# Editing a nanobody against a RelE/ParE family toxin

The target was a type II toxin-antitoxin system RelE/ParE family toxin from Prosthecobacter sp.

Target sequence: MTPITWDDEAKCELNCSALYLAKRGGRELGERFLKEVETAVAGAGNDPARHRKFRRDARKVRVERFPYHVVYWHDEADGSIHIVAIAHTSREPDYWRERVPN

Starting nanobody: QVQLVESGGGSVQPGGSLRLSCVVSGYTSKIKAAGWFRQVPGKGLEWVSGILLSLRVAYYADSVKGRFTISQDNAKNTVYLQMNSLKPEDTAMYYCAASEGTFLRLEDYAYWGKGTQVTVSS

Predicted complex (target, then binder):
């Protein structure tokens, strides 16, 4: 089982995005967003190397049907992944770069 | 049926540590969130910490942030609360709670343990 840790700002992004969607489209939309984030994180955990490295050796996986990516870093020494950001596609590219633990 | 059993409470000096455990049995596949609440006699419930189990993301009340850590062991269906740097103000009955939803609000917790006492005193 792949260990998963979260950057503090990524936790805030997850919570804020889910609440924003729930306020705009109802509780069910916020729950669907969280379910799609669960799927994206599970995919990263099951095959951390599947997604190409990009900036700062981080990787990203799309949150299906939502304009977000899960940005993660794979610690190859212990096999864990670190969730760096829940990044809306309108945000400046690599705004999260200083969160990467490398 | 979902049942929650807490353990690990006790008496400790200020500055000490305790680790609470909450074993979750029954319909565990439907449980999406778990949390810890506490209550001082004569006061209402205070949320302490919560975790979204699939995402493994944890949140904390400001009063315990940096001192308490919530975690999970899925192989044992157990949720833990590691409590460090304990203060007399942390004295309370601690309850484990579980939810079938992913929002960590009091009203979303349908399942509750009977509690375990934590006492922090000289």
């Amino acid at each position: 089982m792949t260990p998963i840790t979260w950057d503090d700002e990524a936790k805030c992004e997850l919570n804020c995005s889910a609440l924003y969607l729930a306020k705009r489209g109802g509780r069910e939309l916020g729950e669907r967003f969280l379910k799609e984030v669960e799927t994206a994180v599970a995919g990263a955990g099951n095959d951390p190397a599947r997604h190409r490295k990009f900036r700062r050796d981080a990787r990203k996986v799309r949150v299906e049907r939502f304009p977000y990516h899960v940005v993660y870093w794979h610690d190859e020494a212990d096999g864990s992944i670190h969730i760096v950001a829940i990044a809306h596609t309108s945000r400046e590219p690599d705004y999260w770069r200083e969160r990467v633990p490398n | 049926q979902v049942q929650l059993v807490e353990s690990g409470g006790g008496s400790v000096q200020p500055g000490g540590s305790l680790r609470l455990s909450c074993v979750v049995s029954g319909y565990t596949s439907k449980i999406k969130a778990a949390g810890w609440f506490r209550q001082v006699p004569g006061k209402g419930l205070e949320w302490v910490s919560g975790i979204l189990l699939s995402l493994r993301v944890a949140y904390y009340a400001d009063s315990v942030k940096g001192r308490f850590t919530i975690s999970q062991d899925n192989a044992k269906n157990t949720v833990y609360l590691q409590m460090n740097s304990l203060k007399p103000e942390d004295t309370a009955m601690y309850y484990c709670a579980a939810s079938e939803g992913t929002f960590l609000r009091l009203e979303d917790y349908a399942y509750w343990g009977k509690g375990t006492q934590v006492t922090v005193s000289s």

All structures and effects described here were computed, not measured in experiments.

## CDR2 near the target's Trp6

The first candidate changed Val57 to Met in the nanobody's CDR2 (numbering is sequential along each chain), and predicted affinity was lower. Valine had rested against the target's Trp6 and Lys11. The methionine version could not be placed reliably, leaving the cause unclear.

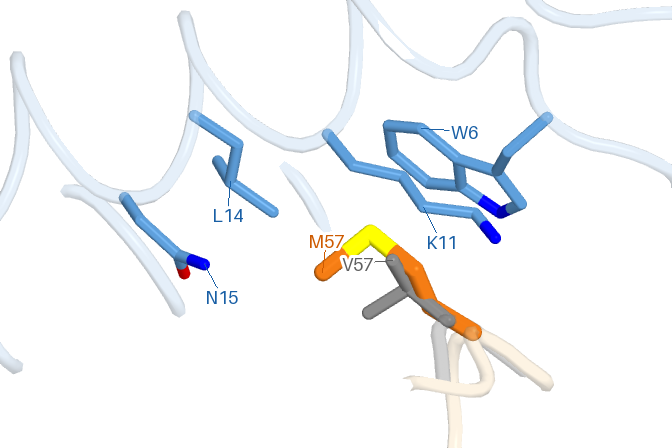
Val57 to Met, with the old side chain gray, the new one orange, and target residues including Trp6 and Lys11 blue. The close-ups each come from a single predicted structure, whose polar contacts are dashed; the description keeps to bonds found in a majority of the models.

Val57 to Ile also lowered predicted affinity. Isoleucine kept valine's partners, and binder Ser54 gained a hydrogen bond to target Glu38, but binder Leu55 lost its hold on target Trp6 and Val37. The added bulk may have shifted the loop.

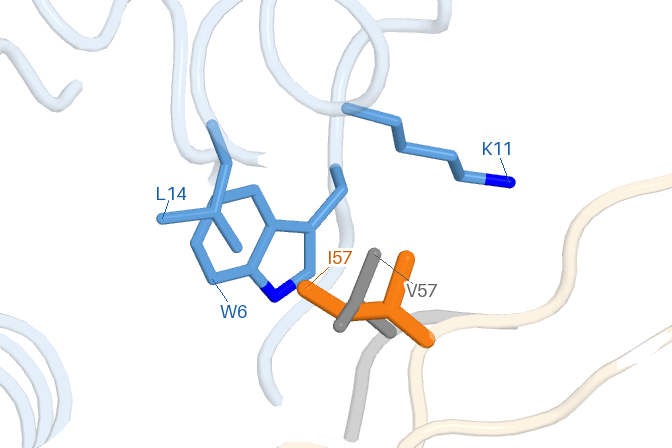
Val57 to Ile beside target Trp6, Lys11 and Leu14.

## CDR2 and CDR3 across the target's helices

Combining Leu55 to Trp and Val57 to His with Arg105 to Glu in CDR3 gave far lower predicted affinity. Glutamate might have relieved the repulsion between binder Arg105 and target Arg27, but no dependable structure emerged to show it.

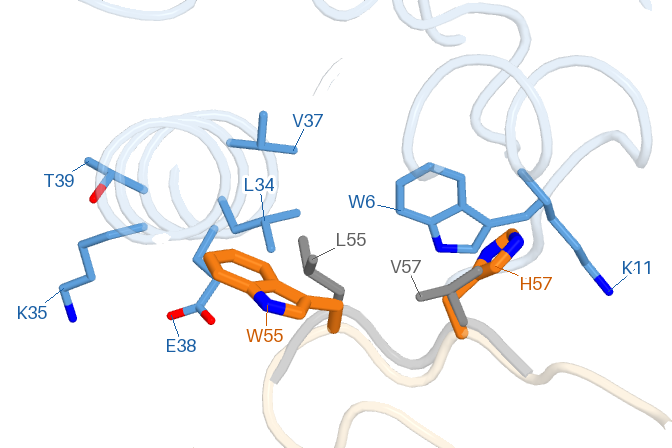
Leu55 to Trp and Val57 to His, overlaid on the earlier pose near target Trp6, Lys11 and Glu38.

With Ser54 to Leu, Leu55 to Phe and Phe103 to Leu, predicted affinity was higher, and this candidate became the running best. Phe55 lacked leucine's backbone hydrogen bond to target Trp6 but reached further across the hydrophobic surface, to Leu14 and Leu34. In CDR3, Leu103 gained a backbone hydrogen bond to target Glu31 and gave up target Leu19, which binder Arg105 picked up. This comparison alone could not divide the credit.

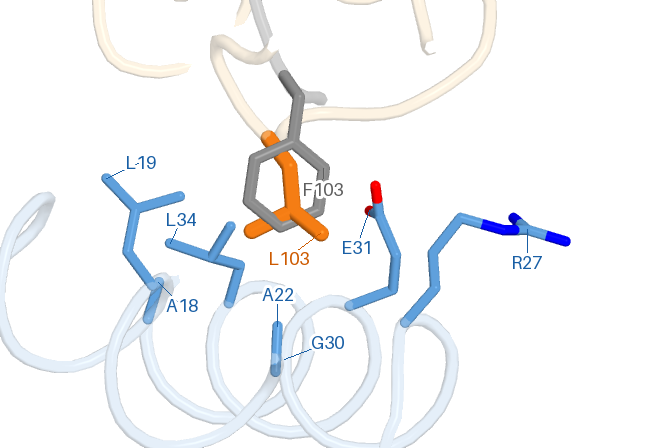
Phe103 to Leu among target Ala18, Gly30, Glu31 and Leu34.

On that new background, Leu54 to Ile, Phe55 to Trp and Leu103 to Phe made predicted affinity far lower. Larger rings at 55 and 103 may have crowded the interface, though the modelled complex was too uncertain to tell.

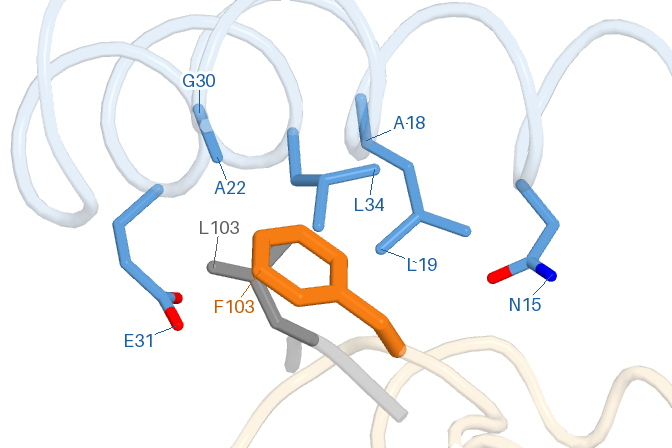
Leu103 to Phe near target Ala18, Leu19 and Glu31.

Leu103 to Phe alone also left predicted affinity far lower. The ring reached target Leu19 but lost Arg27 and the backbone bond to Glu31, while binder Thr102 lost its own hydrogen bonds to Glu31. Leucine apparently let the loop sit better against this helix, suggesting that it had contributed to the earlier gain.

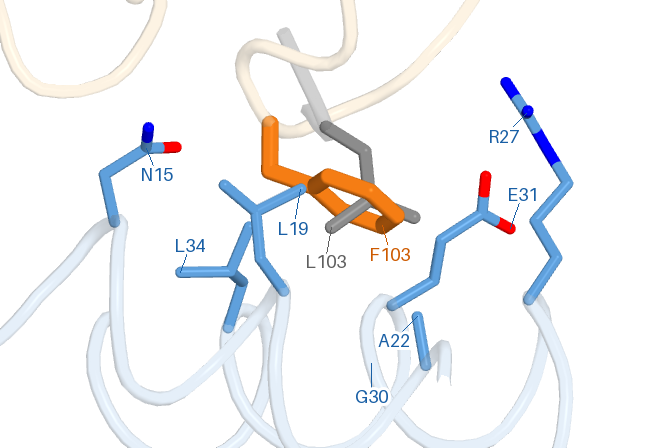
Leu103 to Phe beside target Leu19, Arg27 and Glu31.

Leu103 to Asn yielded much lower predicted affinity. No trustworthy pose was found, but a polar amide probably suited the nonpolar surface around target Ala18, Gly30 and Leu34 poorly, despite being close to leucine in shape.

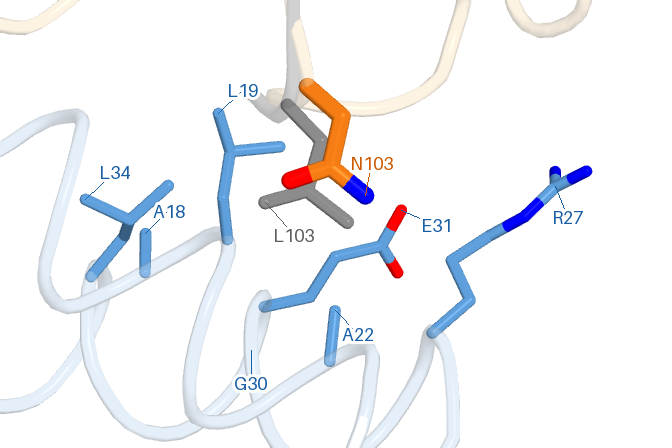
Leu103 to Asn among target Ala18, Gly30 and Leu34.

A candidate carrying Leu54 to Asn, Phe55 to Val and Val57 to Leu had far lower predicted affinity. Valine was probably too short to cover the patch from target Trp6 to Leu34, although the placement was uncertain and the other edits could have contributed.

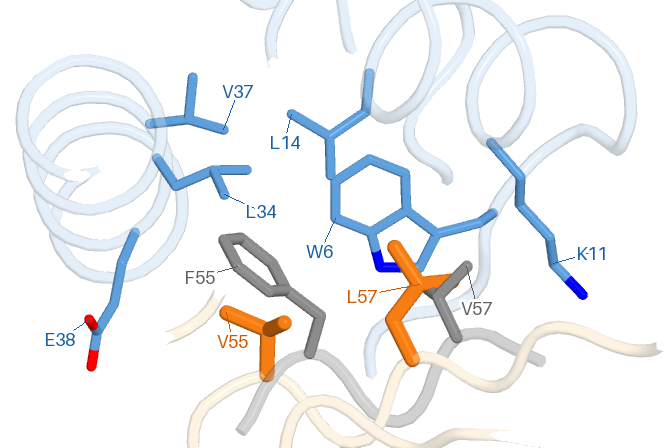
Phe55 to Val and Val57 to Leu near target Trp6, Lys11 and Val37.

After Leu103 to Gln, predicted affinity was again far lower. The geometry remained unresolved, but a longer amide had fared like asparagine, reinforcing the inference that this site preferred a hydrocarbon side chain.

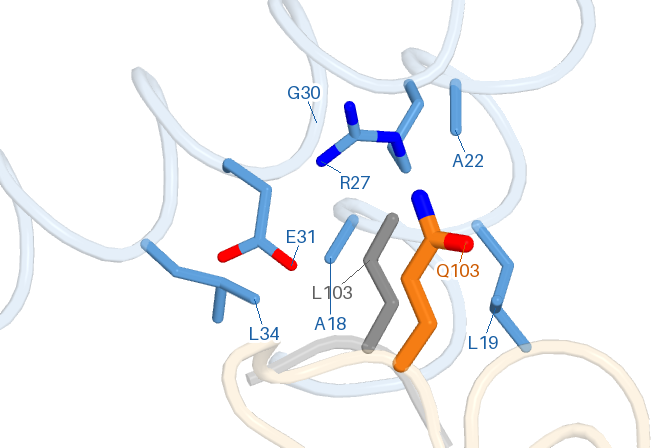
Leu103 to Gln, overlaid on the earlier pose near target Ala18, Glu31 and Leu34.

## Around the target's Glu38 and Glu31

Leu54 to Ser produced higher predicted affinity and was kept in the running best. Leucine had only grazed target Glu38, whereas the restored serine formed a hydrogen bond with it. A small hydroxyl group likely suited the carboxylate better. The earlier combined gain had thus carried along an edit worth undoing.

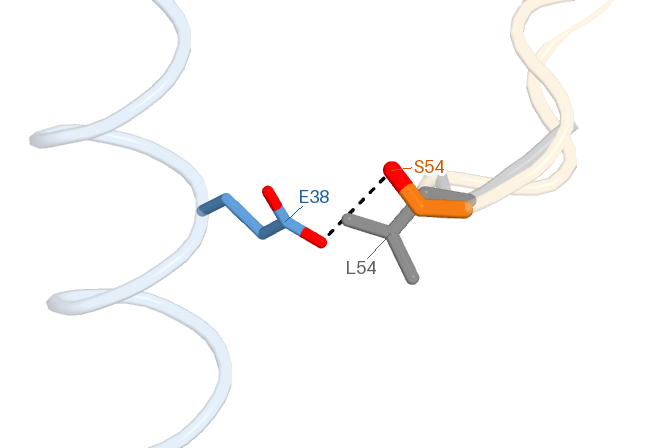
Leu54 to Ser beside target Glu38.

Gly101 to Ser, in CDR3, left predicted affinity about unchanged and was not kept. Serine made a hydrogen bond to target Glu31, which glycine had hardly reached, but binder Thr102 and Leu103 lost theirs. The gain and losses seemed to cancel.

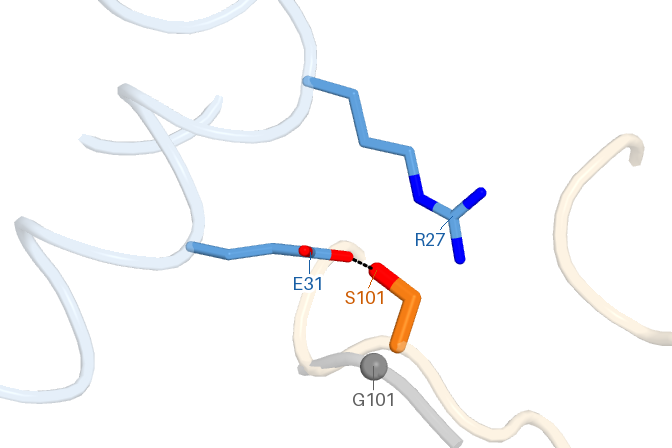
Gly101 to Ser near target Arg27 and Glu31.

Thr102 to Tyr gave higher predicted affinity and a new running best. Threonine had bonded to target Glu31 and touched Leu34. Tyrosine kept the backbone bond, lay along Glu31, Leu34, Lys35 and Glu38, and formed a hydrogen bond to Glu38. A broad ring with a polar tip apparently matched this stretch of helix, outweighing the loss of threonine's side-chain bond and of binder Phe55's contact with Leu34.

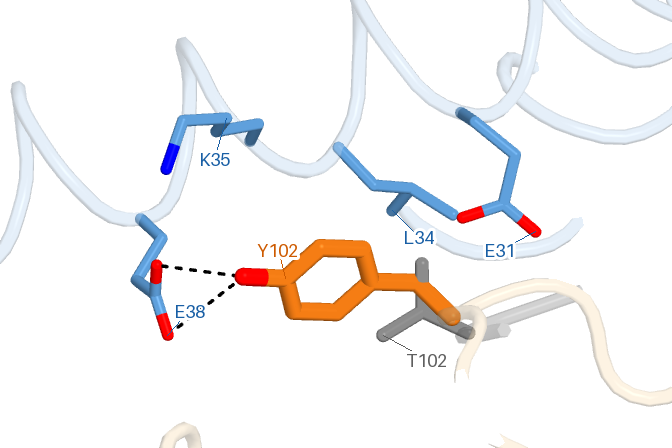
Thr102 to Tyr along target Glu31, Leu34, Lys35 and Glu38.

With Leu103 to Lys, predicted affinity was far lower. Lysine formed a salt bridge with target Glu31, but it surrendered leucine's packing and brought a positive charge near target Arg27. Binder Tyr102 also lost its hold on Glu31. New contacts, including a salt bridge from binder Asp108 to Arg27, evidently did not compensate.

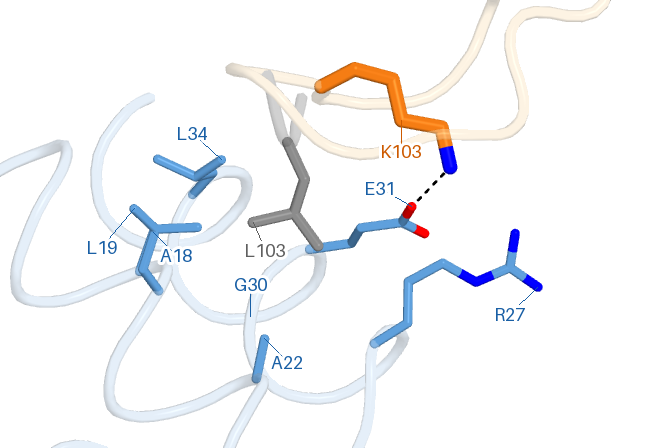
Leu103 to Lys near target Arg27, Glu31 and Leu34.

## The loops from the target's Lys11 to its Glu38

In CDR2, Arg56 to Lys, Val57 to Arg and Tyr59 to His together made predicted affinity much lower. Arg56 had no stable partner, but Val57 and Tyr59 had both leaned on target Lys11. Arginine at 57 might have repelled that lysine, though there was no reliable structure to check.

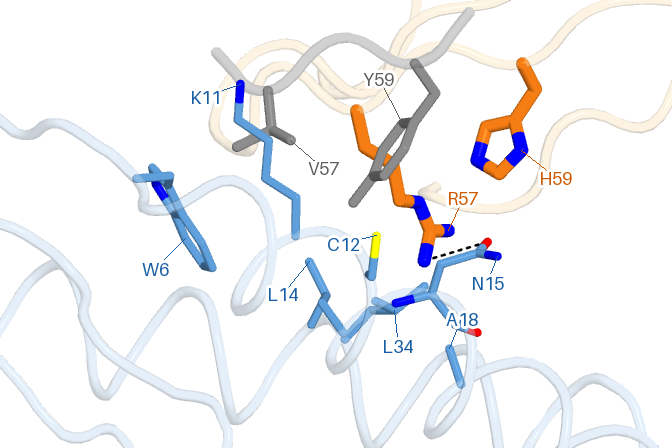
Val57 to Arg and Tyr59 to His near target Trp6, Lys11 and Asn15.

Tyr102 to Val resulted in far lower predicted affinity. Valine still touched target Glu31 and Leu34 but reached neither Lys35 nor Glu38, and the backbone bonds from binder positions 102 and 103 to Glu31 disappeared. Tyrosine's reach and hydrogen bonding both seemed to matter.

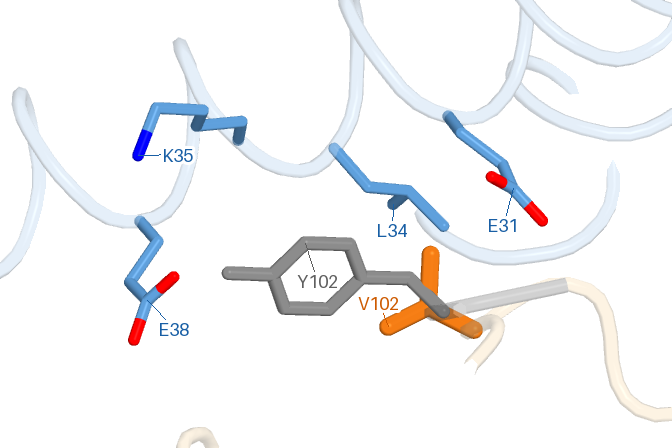
Tyr102 to Val along target Glu31, Leu34, Lys35 and Glu38.

For Gly101 to Ser, Tyr102 to Arg and Arg105 to Gly together, predicted affinity was lower. Arg102 formed salt bridges with target Glu31 and Glu38, yet Gly105 no longer touched target Leu19, and binder Leu103 lost target Ala18, Ala22 and its backbone bond to Glu31. Those losses may have outweighed the charge pairing, but no single edit could be blamed.

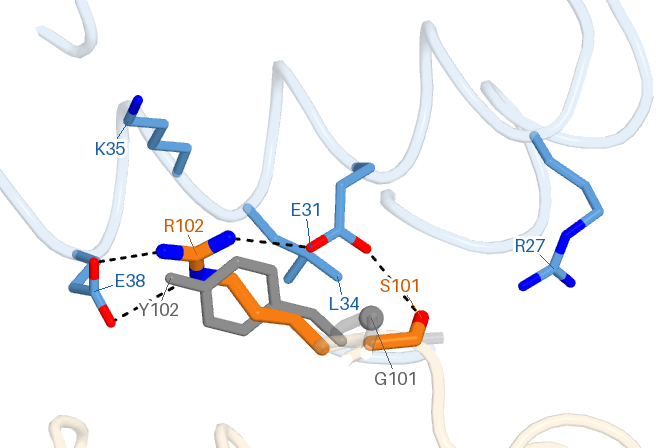
Tyr102 to Arg and Gly101 to Ser near target Glu31 and Glu38.

The CDR2 edits Leu52 to Tyr, Phe55 to Trp and Tyr59 to Trp led to much lower predicted affinity. Tyr52 only brushed the target, and Trp59 kept tyrosine's contacts while adding target Leu14. Trp55, however, lost target Trp6 and Leu14, making it a plausible but unproven cause.

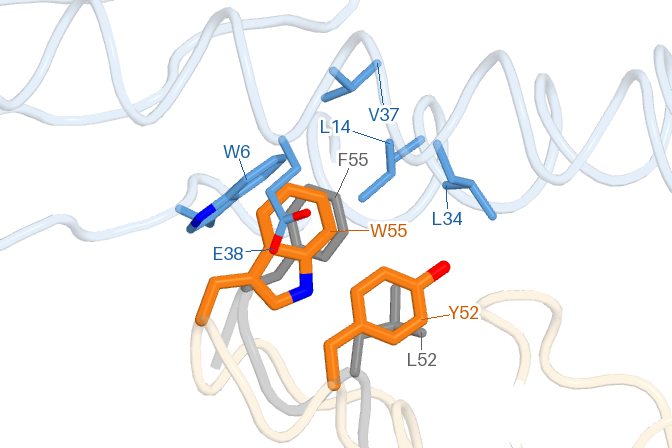
Phe55 to Trp and Leu52 to Tyr near target Trp6, Leu14 and Val37.

Gly101 to Arg lowered predicted affinity. Arginine gained a salt bridge with target Glu28, but both it and binder Arg105 sat near the positive target Arg27, and CDR3 lost contact with target Leu19 and Ala22. Repulsion and looser packing probably cost more than the bridge returned.

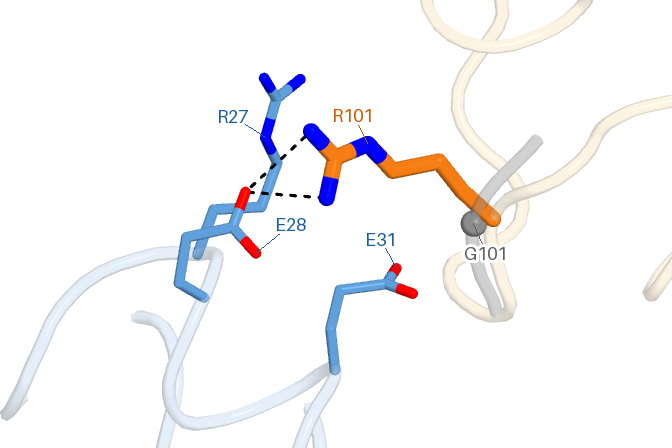
Gly101 to Arg beside target Arg27, Glu28 and Glu31.

## The whole interface

The best design overall carried Leu55 to Phe, Thr102 to Tyr and Phe103 to Leu. Its predicted affinity was far higher than the starting nanobody's, and its interface was modelled with confidence.

Final nanobody: QVQLVESGGGSVQPGGSLRLSCVVSGYTSKIKAAGWFRQVPGKGLEWVSGILLSFRVAYYADSVKGRFTISQDNAKNTVYLQMNSLKPEDTAMYYCAASEGYLLRLEDYAYWGKGTQVTVSS

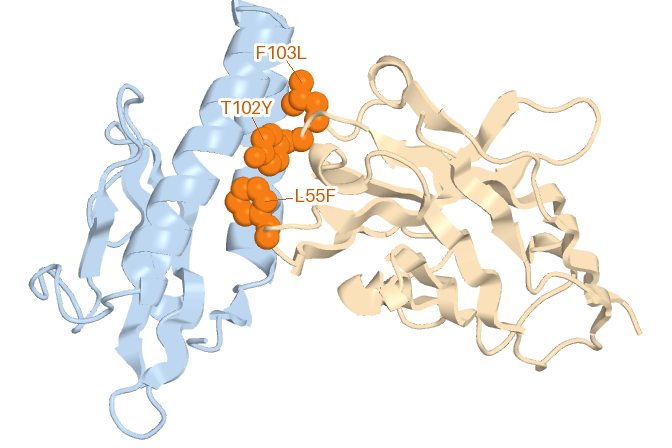
The final complex, with the target pale blue, the binder pale orange, and side chains that differ from the start as orange spheres.

In CDR3, the predictions favored leucine at 103, nestled against target Ala18, Ala22, Gly30 and Leu34, over aromatic, amide or charged replacements. They favored tyrosine at 102, stretching along the helix to target Glu38, with the backbone at both positions bonded to target Glu31. Glycine sufficed at 101.

In CDR2, they favored a small hydrogen-bonding serine at 54 and a compact valine at 57. Phe55 covered the hydrophobic patch of target Trp6, Leu14 and Val37, and Tyr59 held target Lys11 and Asn15, although neither position was edited alone.

The predictions argued against longer side chains at 57, added positive charge near target Arg27, and every tested combination containing tryptophan at 55. They also gave no reward for new salt bridges or hydrogen bonds that came at the expense of Leu103's packing or backbone bond.